# Minibinder mutations against a UfSP1/2/DUB catalytic domain-containing protein

The target is a UfSP1/2/DUB catalytic domain-containing protein from Dothideomycetidae.

Target sequence, possibly a single domain: MAASEKVAITPAQRLGKRELGPYAFEERMPARLVSMLTHEGDANRFSGVIERLAGLIEHDQNVETAYLCSKAVDQIWKLPDEGPHFCGYRNIQMLWSVLHAIGHDGLDSQASRPSVLDIQDMIEKAWDAGFNEHGRAATGGVRGTRKYIGTSEAEALMLSLRIPCTGRVFDGKGAWDRLLDSIDVYFSSAARDSIYGKVRVTGCMPIFLQRPKHSITVVGFERTRSGKRRLLFFDPAWRPPAHIMRPLDFKLSGMRASLTHRMYRKNQWVLNKSFQAFETLEILRE

Starting binder sequence: MTREEYDELEKLRDEFLRAFFKYAFEWSDNTGPSKEEEANAIKLYDIISDALSDILSKLREELNKQ

This is the structural model for those sequences.
């Protein structure tokens, strides 16, 4: 089949896209934000949350089975005063933390953690290389802006690095249940042959999950004795509570443990079936 | 209601949750609640969380029909 002809679109011809956020037509973010993102350091990340979460779930009598992604994933959250603009980038950084820790071939020459600004450049390079090439015209470019990104930008980036991945869309009536079915299969398959018990920490990648105007990193899945299914996720809008960041030999108990577990599964506040539109990006196992 | 008004409600919900977790964790870190107080606080959280989630979900469903 002949390749379709590309149509060049000037910034004045772009239709506004609400999914790109309040700065959908922005050419350049304030210099203050550029400086902040350039110097973000390690203050907004924490390793080891998966092991701590596993301990919390073991003590929850209502949970029958729980699956967790690779313990190598970092929880990464927005910087103070950066605004709500970069959740998609923070979720990509969380995926990246696992890919880097396992030494994925796609990252041979890449830094251990790309900044938000680096990811913007990588997305635009991915478009230039033909991965989701419509993305530049559809967004007007993301480099140096506060435009939201989602699964298609993350997919373009990953594919351009030869990291196999699959995007899925769940929309309309029943979308929430179809999303849960898909994630259930993803985690159940990762544990199938060698991981048993109530809480199963696997080696699988976390999942990039997009709903209207926000994205999160799905790090697990639990089933209750009554058959309810719940997602466990890192939301870039939230940092770990201070007691999670203490040494592993510090034990949580009582109300602190119960509320911390609920914090990581507070999908009723961030995600629920009324959104009726979800997208996932799954990194394929090698 | 408008989509902007709904978005403001979601923001206020998020601010409420941040404050709630902050106070609950400070209470637990300092004097610590009794076992009965813990059970009541968790029960109240679950009731209020479910009620707010149901209300916001219904409002969003109505907004999506517009």
């Amino acid at each position: 089949m002949a390749a379709s002809e590309k149509v060049a679109i000037t910034p004045a011809q772009r239709l506004g896209k609400r999914e790109l956020g309040p700065y959908a037509f922005e050419e350049r973010m304030p210099a203050r934000l550029v400086s902040m993102l350039t110097h973000e350091g390690d203050a907004n990340r924490f390793s080891g949350v998966i092991e701590r979460l596993a301990g919390l779930i073991e003590h929850d009598q209502n949970v029958e089975t729980a699956y967790l992604c690779s313990k190598a994933v970092d929880q990464i959250w927005k910087l103070p005063d950066e605004g709500p603009h970069f959740c998609g980038y923070r979720n990509i950084q969380m995926l990246w933390s696992v890919l880097h820790a396992i030494g994925h071939d796609g990252l041979d020459s890449q830094a251990s953690r790309p900044s938000v600004l680096d990811i913007q450049d990588m997305i635009e390079k991915a478009w230039d290389a033909g991965f989701n090439e419509h993305g530049r015209a559809a967004t007007g470019g993301v480099r140096g802006t506060r435009k939201y990104i989602g699964t298609s930008e993350a997919e373009a980036l990953m594919l351009s690095l030869r990291i196999p991945c699959t995007g899925r869309v769940f929309d309309g009536k029943g979308a929430w249940d179809r999303l849960l079915d898909s994630i259930d299969v993803y985690f159940s398959s990762a544990a199938r042959d060698s991981i048993y018990g109530k809480v199963r920490v696997t080696g699988c990648m976390p999942i990039f999950l997009q709903r209207p105007k926000h994205s999160i990193t799905v790090v697990g899945f639990e089933r209750t004795r009554s058959g309810k299914r719940r997602l466990l996720f890192f939301d870039p809008a939230w940092r770990p509570p201070a007691h999670i960041m203490r040494p592993l030999d510090f034990k949580l108990s009582g109300m602190r443990a119960s509320l911390t577990h609920r914090m990581y599964r507070k999908n009723q506040w961030v995600l629920n079936k009324s959104f009726q539109a979800f997208e996932t990006l799954e990194i394929l196992r090698e | 209601m408008t989509r902007e008004e709904y978005d403001e409600l979601e923001k206020l919900r998020d601010e409420f949750l941040r404050a709630f977790f902050k106070y609950a964790f400070e209470w637990s870190d300092n004097t610590g609640p009794s076992k009965e107080e813990e059970a009541n606080a968790i029960k109240l959280y679950d009731i209020i969380s479910d009620a707010l989630s149901d209300i916001l979900s219904k409002l969003r469903e109505e907004l999506n029909k517009q």

All structures and binding outcomes here are computed predictions, and none has been checked by experiment.

1. Q: The starting binder is the first running best. What does Tyr45Trp, in its second helix, do? A: Predicted binding is reduced, so Tyr45 stays. The tyrosine lies against the target's Leu259 and Arg262, while the tryptophan variant cannot be placed on the target with confidence. The larger double ring may fit poorly against those side chains.

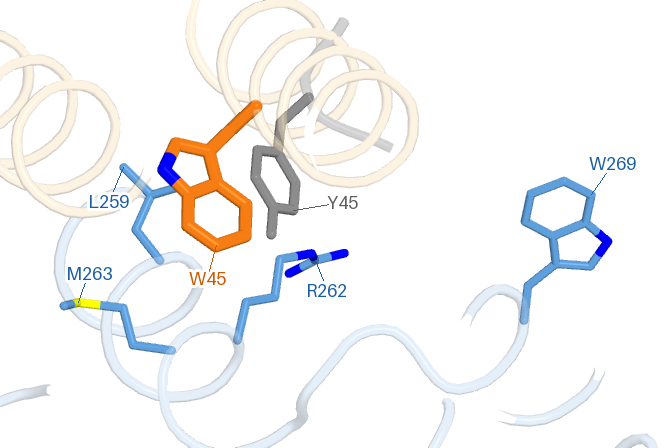
Tyr45Trp near the target's Leu259 and Arg262, with the old side chain in gray, the new one in orange and target residues in blue. In every panel, a dashed line is a polar contact in that particular model; the text goes by what most predictions agree on, which may be fewer bonds.

2. Q: How does Phe21Val, in the binder's first helix, compare with the running best? A: Predicted affinity rises sharply, and this becomes the running best. Valine touches the same target residues as phenylalanine, Leu259 and Met263, but the binder shifts position. Its Glu10 gains a salt bridge to the target's Arg211, and its Arg60 reaches the target's Ser274. The smaller side chain probably keeps the hydrophobic contact while letting the helices settle more favorably.

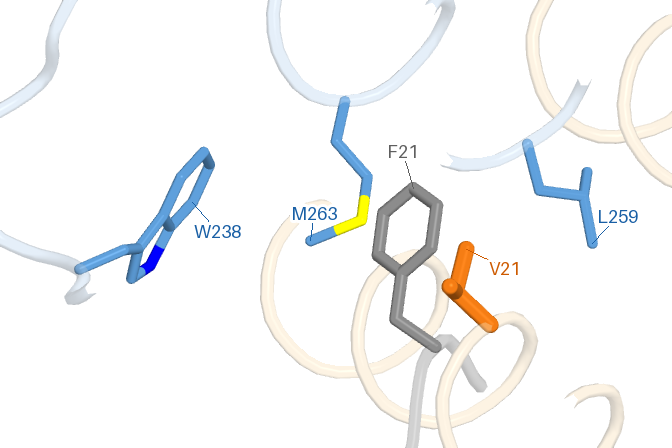
Phe21Val with the target's Trp238, Leu259 and Met263.

3. Q: What follows from combining Asp14Val and Phe25Glu in helix 1? A: The modelled interaction gets much weaker, and neither mutation is kept. Asp14 has no consistent partner in the running best, whereas Phe25 rests against the target's His243, Arg256 and Leu259. The variant has no reliable placement. Trading that broad ring for a charged group is a plausible cause, though the two mutations are not tested separately.

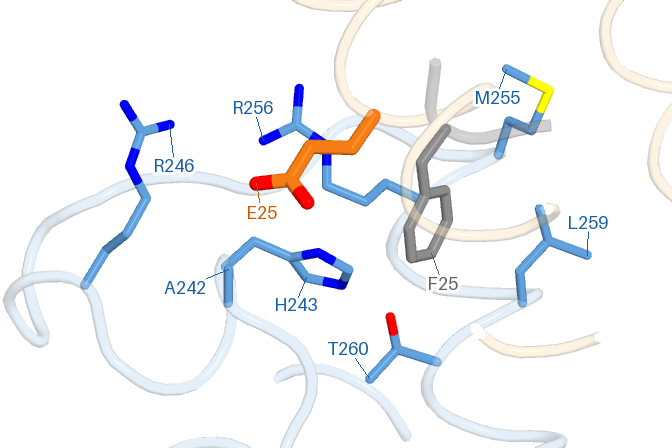
Phe25Glu with target residues including His243, Arg256 and Leu259.

4. Q: How does the binder respond to Ser28Pro, near the end of helix 1? A: It comes out far behind in the prediction, and the running best stands. Ser28 only grazes the target's Met255 and Arg256, yet with proline there is no dependable model of the complex. Proline lacks the backbone NH used in helical hydrogen bonds, so it may distort this end of the helix.

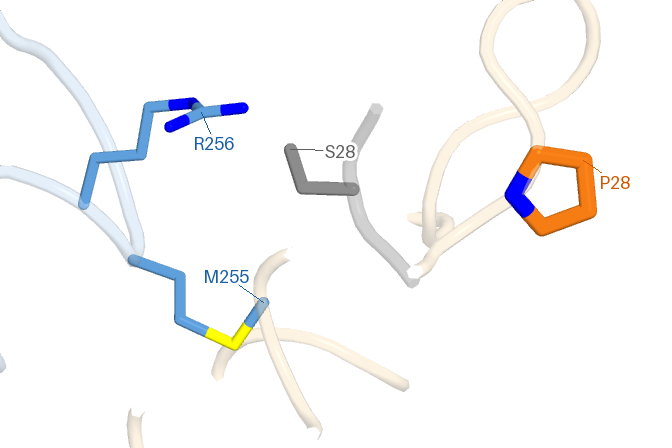
Ser28Pro laid onto the earlier design's pose, beside the target's Met255 and Arg256.

5. Q: What happens with Arg13Thr in helix 1 and Arg60Pro in helix 2? A: Predicted affinity falls steeply, and both are set aside. In the running best, Arg13 makes no lasting contact, while Arg60 leans on the target's Ser274 and Phe275. The variant's position is uncertain. Proline could both remove that contact and bend helix 2, but threonine is also a poorer helix former than arginine and may share the blame.

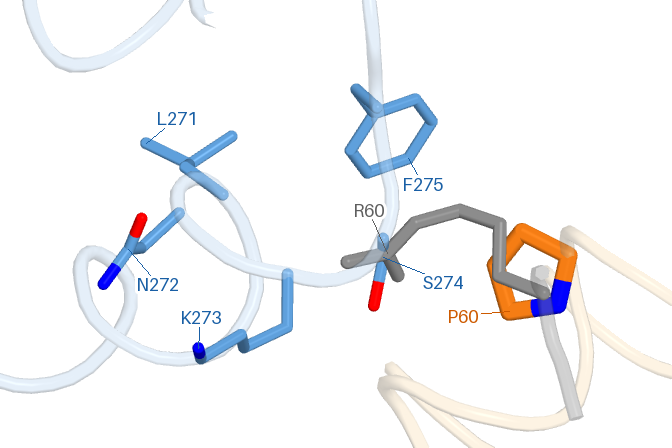
Arg60Pro beside the target stretch from Leu271 to Phe275.

6. Q: What is the effect of Pro33Glu, in the loop between the binder's helices? A: Predicted binding is essentially unchanged, and the running best keeps Pro33. The proline touches the target's Met255. Glutamate gives up that contact, but the binder's Phe25 picks up one with the same methionine, which may offset the loss.

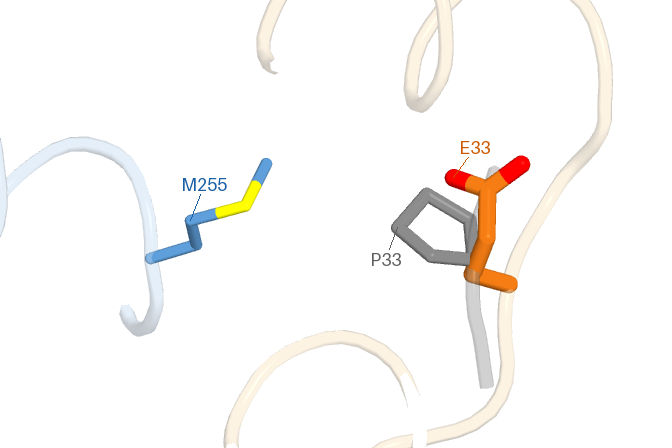
Pro33Glu with the target's Met255.

7. Q: Where does Ile42Val, in helix 2, leave the design? A: It comes out ahead in the prediction and becomes the running best, carrying Val21 and Val42. Isoleucine meets the target's Met255 and Ser258. Valine retains both and also touches Leu259. Being one carbon smaller, it may let this hydrophobic part of the binder sit more snugly on the target helix.

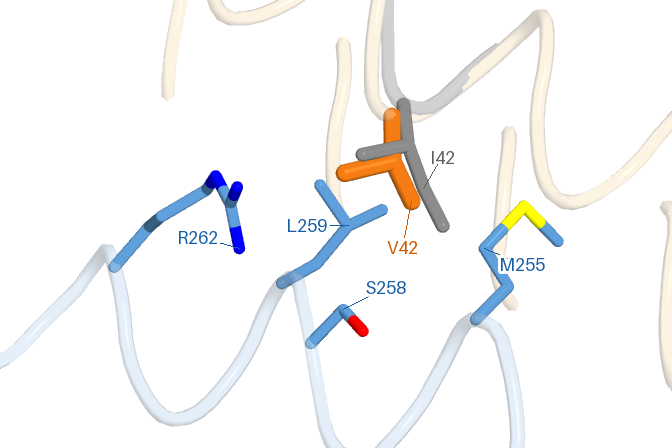
Ile42Val with the target's Met255, Ser258, Leu259 and Arg262.

8. Q: How does Ser28Asp, in helix 1, fare against this running best? A: Predicted binding is greatly reduced, so aspartate is not adopted. Ser28 now hydrogen-bonds to the target's Arg256, and an acid might be expected to pair with that arginine, but no trustworthy complex emerges. The contacts do not explain this. Aspartate's low helix preference, or its charge beside the binder's Asp29, could be involved.

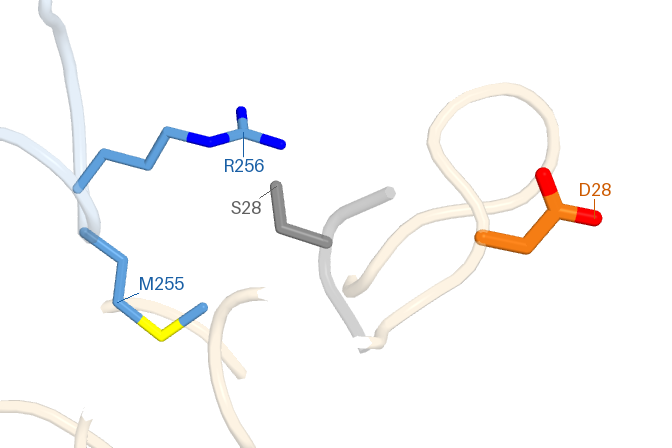
Ser28Asp superimposed on the earlier design's pose, near the target's Met255 and Arg256.

9. Q: What does Tyr6Phe, early in helix 1, do? A: The modelled interaction becomes far weaker, and Tyr6 is retained. Tyrosine hydrogen-bonds to the target's Asn272, while phenylalanine finds no steady partner. The binder's Asn64 also loses its hydrogen bond to the backbone of the target's Ser274, although binder Asp50 gains contact with target Trp269. The two side chains differ only by a hydroxyl, which suggests that this group helps position the binder.

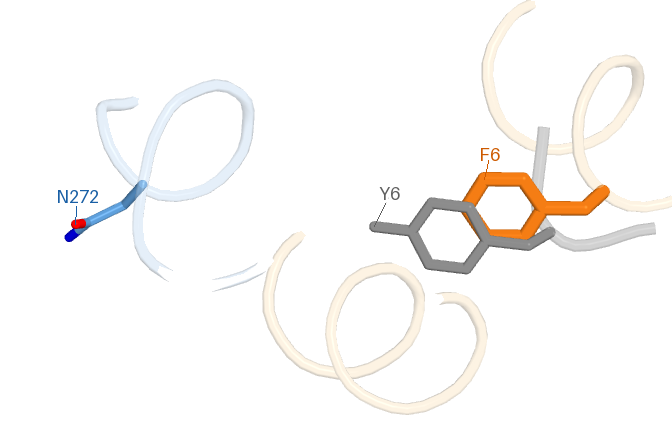
Tyr6Phe with the target's Asn272.

10. Q: What comes of pairing Arg18Gln with Phe25Lys in helix 1? A: Predicted affinity drops a long way, and the running best is unaltered. Arg18 lies along the target's Trp238, and Phe25 against its His243, Arg256 and Leu259. The variant cannot be confidently positioned. Lysine removes the ring and could bring positive charge close to Arg256, but the shorter side chain at position 18 may matter too.

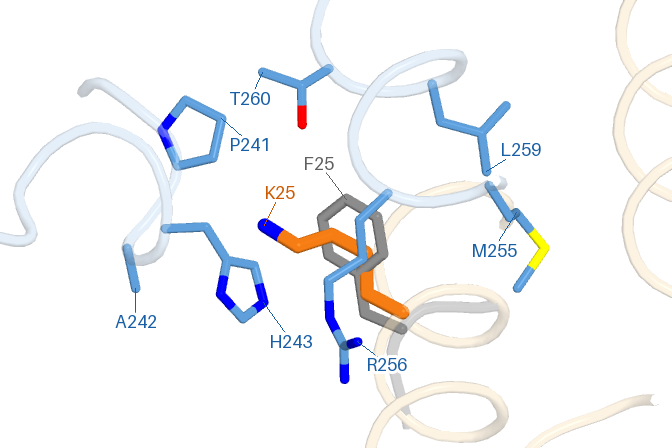
Phe25Lys laid onto the earlier design's pose, among target residues including His243, Arg256 and Leu259.

11. Q: How does Leu17Phe, midway along helix 1, compare? A: This design comes out behind in the prediction, so Leu17 stays. Neither side chain holds a steady target contact, so the effect appears indirect. The binder loses the salt bridge from Glu10 to target Arg211 and the contact from Val21 to target Leu259. Its Pro33, Glu38 and Val42 gain contacts with the target's Met255, Gly254 and Arg262 respectively, apparently without making up the difference.

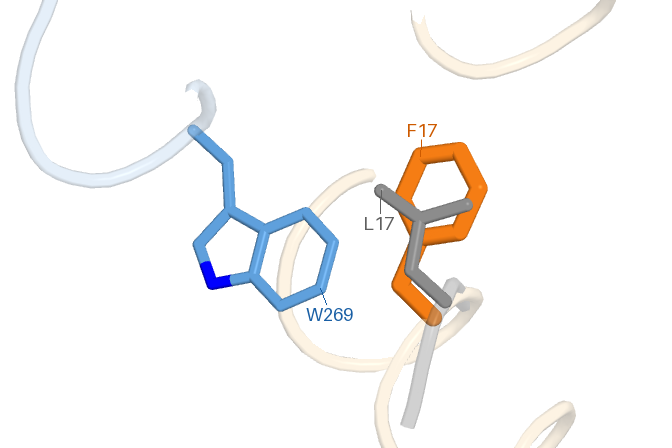
Leu17Phe with the target's Trp269.

12. Q: What results from Arg13Leu in helix 1 together with Glu61Arg in helix 2? A: Predicted binding is sharply reduced, and neither is carried forward. Arg13 only brushes the target's Val270, and Glu61 its Ser274, yet the variant has no reliable bound arrangement. Such light contacts do not account for so large an effect. Altered charge on the binder's own helices is one possibility.

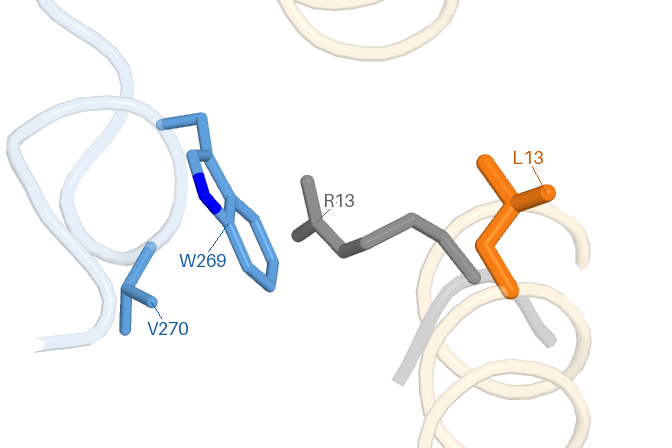
Arg13Leu superimposed on the earlier design's pose, near the target's Trp269 and Val270.

13. Q: What happens when Ser28Pro in helix 1 is joined by Ser53Asn in helix 2? A: The pair falls far behind the running best in the prediction and is dropped. Ser28 hydrogen-bonds to the target's Arg256, and Ser53 lightly touches its Trp269. The new residues' contacts cannot be assigned with confidence. The result resembles that of proline alone in design 4, which fits helix distortion and leaves the effect of Asn53 unknown.

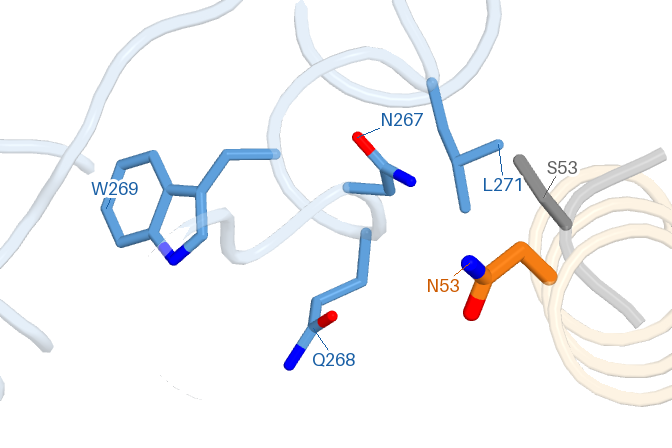
Ser53Asn with the target's Asn267, Gln268, Trp269 and Leu271.

14. Q: What do Glu4Asp and Ser28Ala, at opposite ends of helix 1, do together? A: Predicted binding is improved, and both join Val21 and Val42 in the running best. Asp4 forms a salt bridge to the target's Lys213, where Glu4 has no regular partner. Ala28 gives up the hydrogen bond to target Arg256 and just skims it and Met255. Binder Glu10 gains contact with target Phe275, and binder Asp14 pairs with target Lys266, although the binder's like-charged Arg13 also comes close to that lysine. The new salt bridges and alanine's helix preference may each help, but neither mutation can be credited alone.

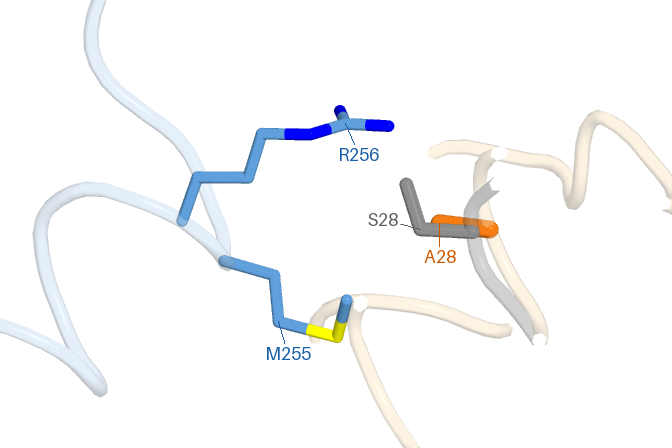
Ser28Ala with the target's Met255 and Arg256.

15. Q: How does the design fare with Phe25Asn in helix 1 and Val42Asn in helix 2? A: The modelled interaction weakens greatly, so Phe25 and Val42 remain. Asn25 still touches the target's His243 and Arg256, and Asn42 meets its Met255 and Arg262 and hydrogen-bonds to its Ser258. Both positions, however, lose target Leu259. Elsewhere, binder Asp29 gains polar links to the target's His243 and Arg246, while binder Ser57 leaves target Lys273. Added polar contacts seem a poor substitute for covering the leucine, though each mutation's share is unresolved.

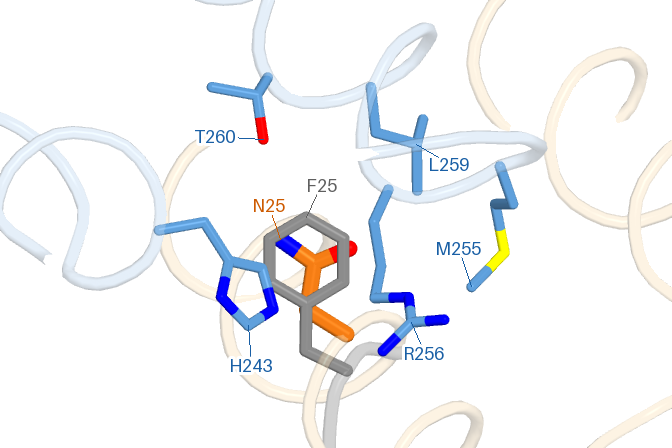
Phe25Asn with target residues including His243, Arg256 and Leu259.

16. Q: What is the effect of Asp50Asn, in helix 2? A: Predicted affinity stays about level, and the running best keeps Asp50. The aspartate makes only glancing contact with the target's Asn267 and Trp269, and asparagine has no persistent partner. Binder Ser57 trades contact with target Lys273 for a hydrogen bond to Ser274, and binder Arg13 is no longer close to target Lys266. The charge at position 50 seems to matter little on balance.

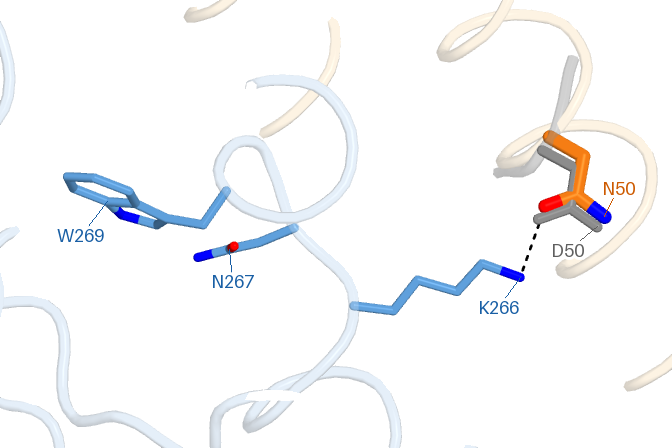
Asp50Asn with the target's Lys266, Asn267 and Trp269.

17. Q: What does Glu38Trp, near the start of helix 2, do? A: Predicted affinity falls heavily, and Glu38 is kept. Glutamate rests against the target's Met255, whereas the tryptophan variant yields no convincing placement. Aromatic rings often suit methionine, but there may be too little room for one here.

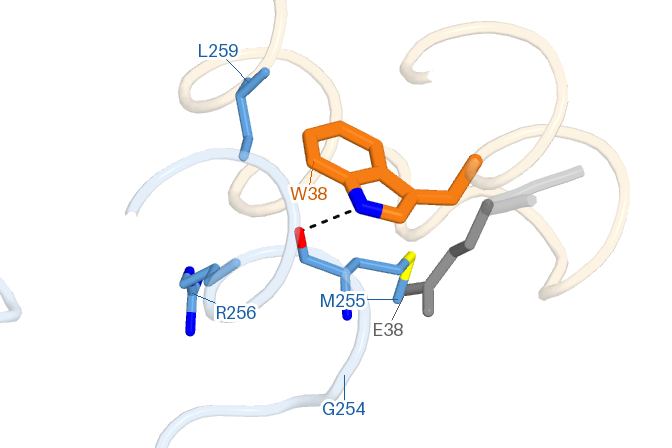
Glu38Trp with the target's Gly254, Met255, Arg256 and Leu259.

The overall best is design 14, which carries Glu4Asp, Phe21Val, Ser28Ala and Ile42Val and comes out far ahead of the starting binder in the prediction.

Its sequence is: MTRDEYDELEKLRDEFLRAFVKYAFEWADNTGPSKEEEANAVKLYDIISDALSDILSKLREELNKQ

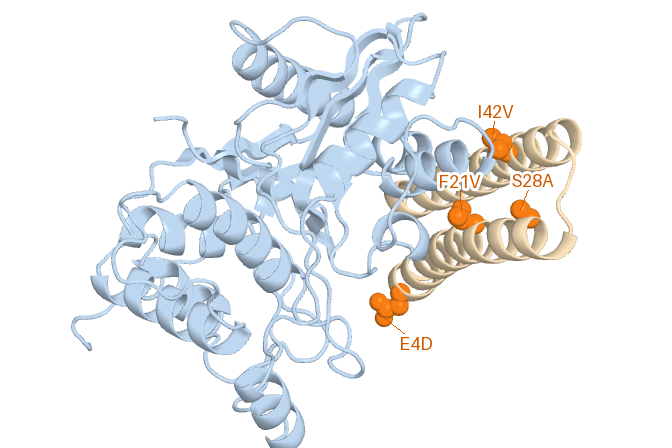
The whole final complex, with the target in pale blue, the binder in pale orange and the side chains that differ from the start as orange spheres.

The predictions favor a closely fitted hydrophobic surface against the target helix bearing Met255, Leu259 and Met263. At binder positions 21 and 42, valine is preferred to the larger starting residues, especially at 21. Phe25 and Tyr45 add aromatic cover around the target's Leu259, while the binder's Ala24, Trp27 and Glu38 meet its Met255. At binder position 28, the favored side chains are small, neutral and compatible with a helix, with alanine in the best design.

Around this patch, the predictions favor acidic binder residues facing basic target residues: Asp4 and Asp7 with Lys213, Glu10 with Arg211, Asp14 with Lys266, Asp29 with Arg256, and Asp46 with Arg262. The binder's long Arg18 lies against the target's Trp238 and Met263 and hydrogen-bonds to the backbone of Arg239. Along helix 2, the polar Ser53, Ser57, Arg60 and Asn64 follow the target from Asn267 to Phe275. Tyrosine is also favored over phenylalanine at binder position 6, although its hydrogen bond is not among the best design's contacts.

The predictions disfavor larger rings at binder positions 17, 38 and 45, phenylalanine at 21, and proline or aspartate at 28. Polar or charged replacements for Phe25, asparagine at 42 and proline at 60 also look best avoided, as does Arg13Leu with Glu61Arg, though that evidence comes only from paired mutations.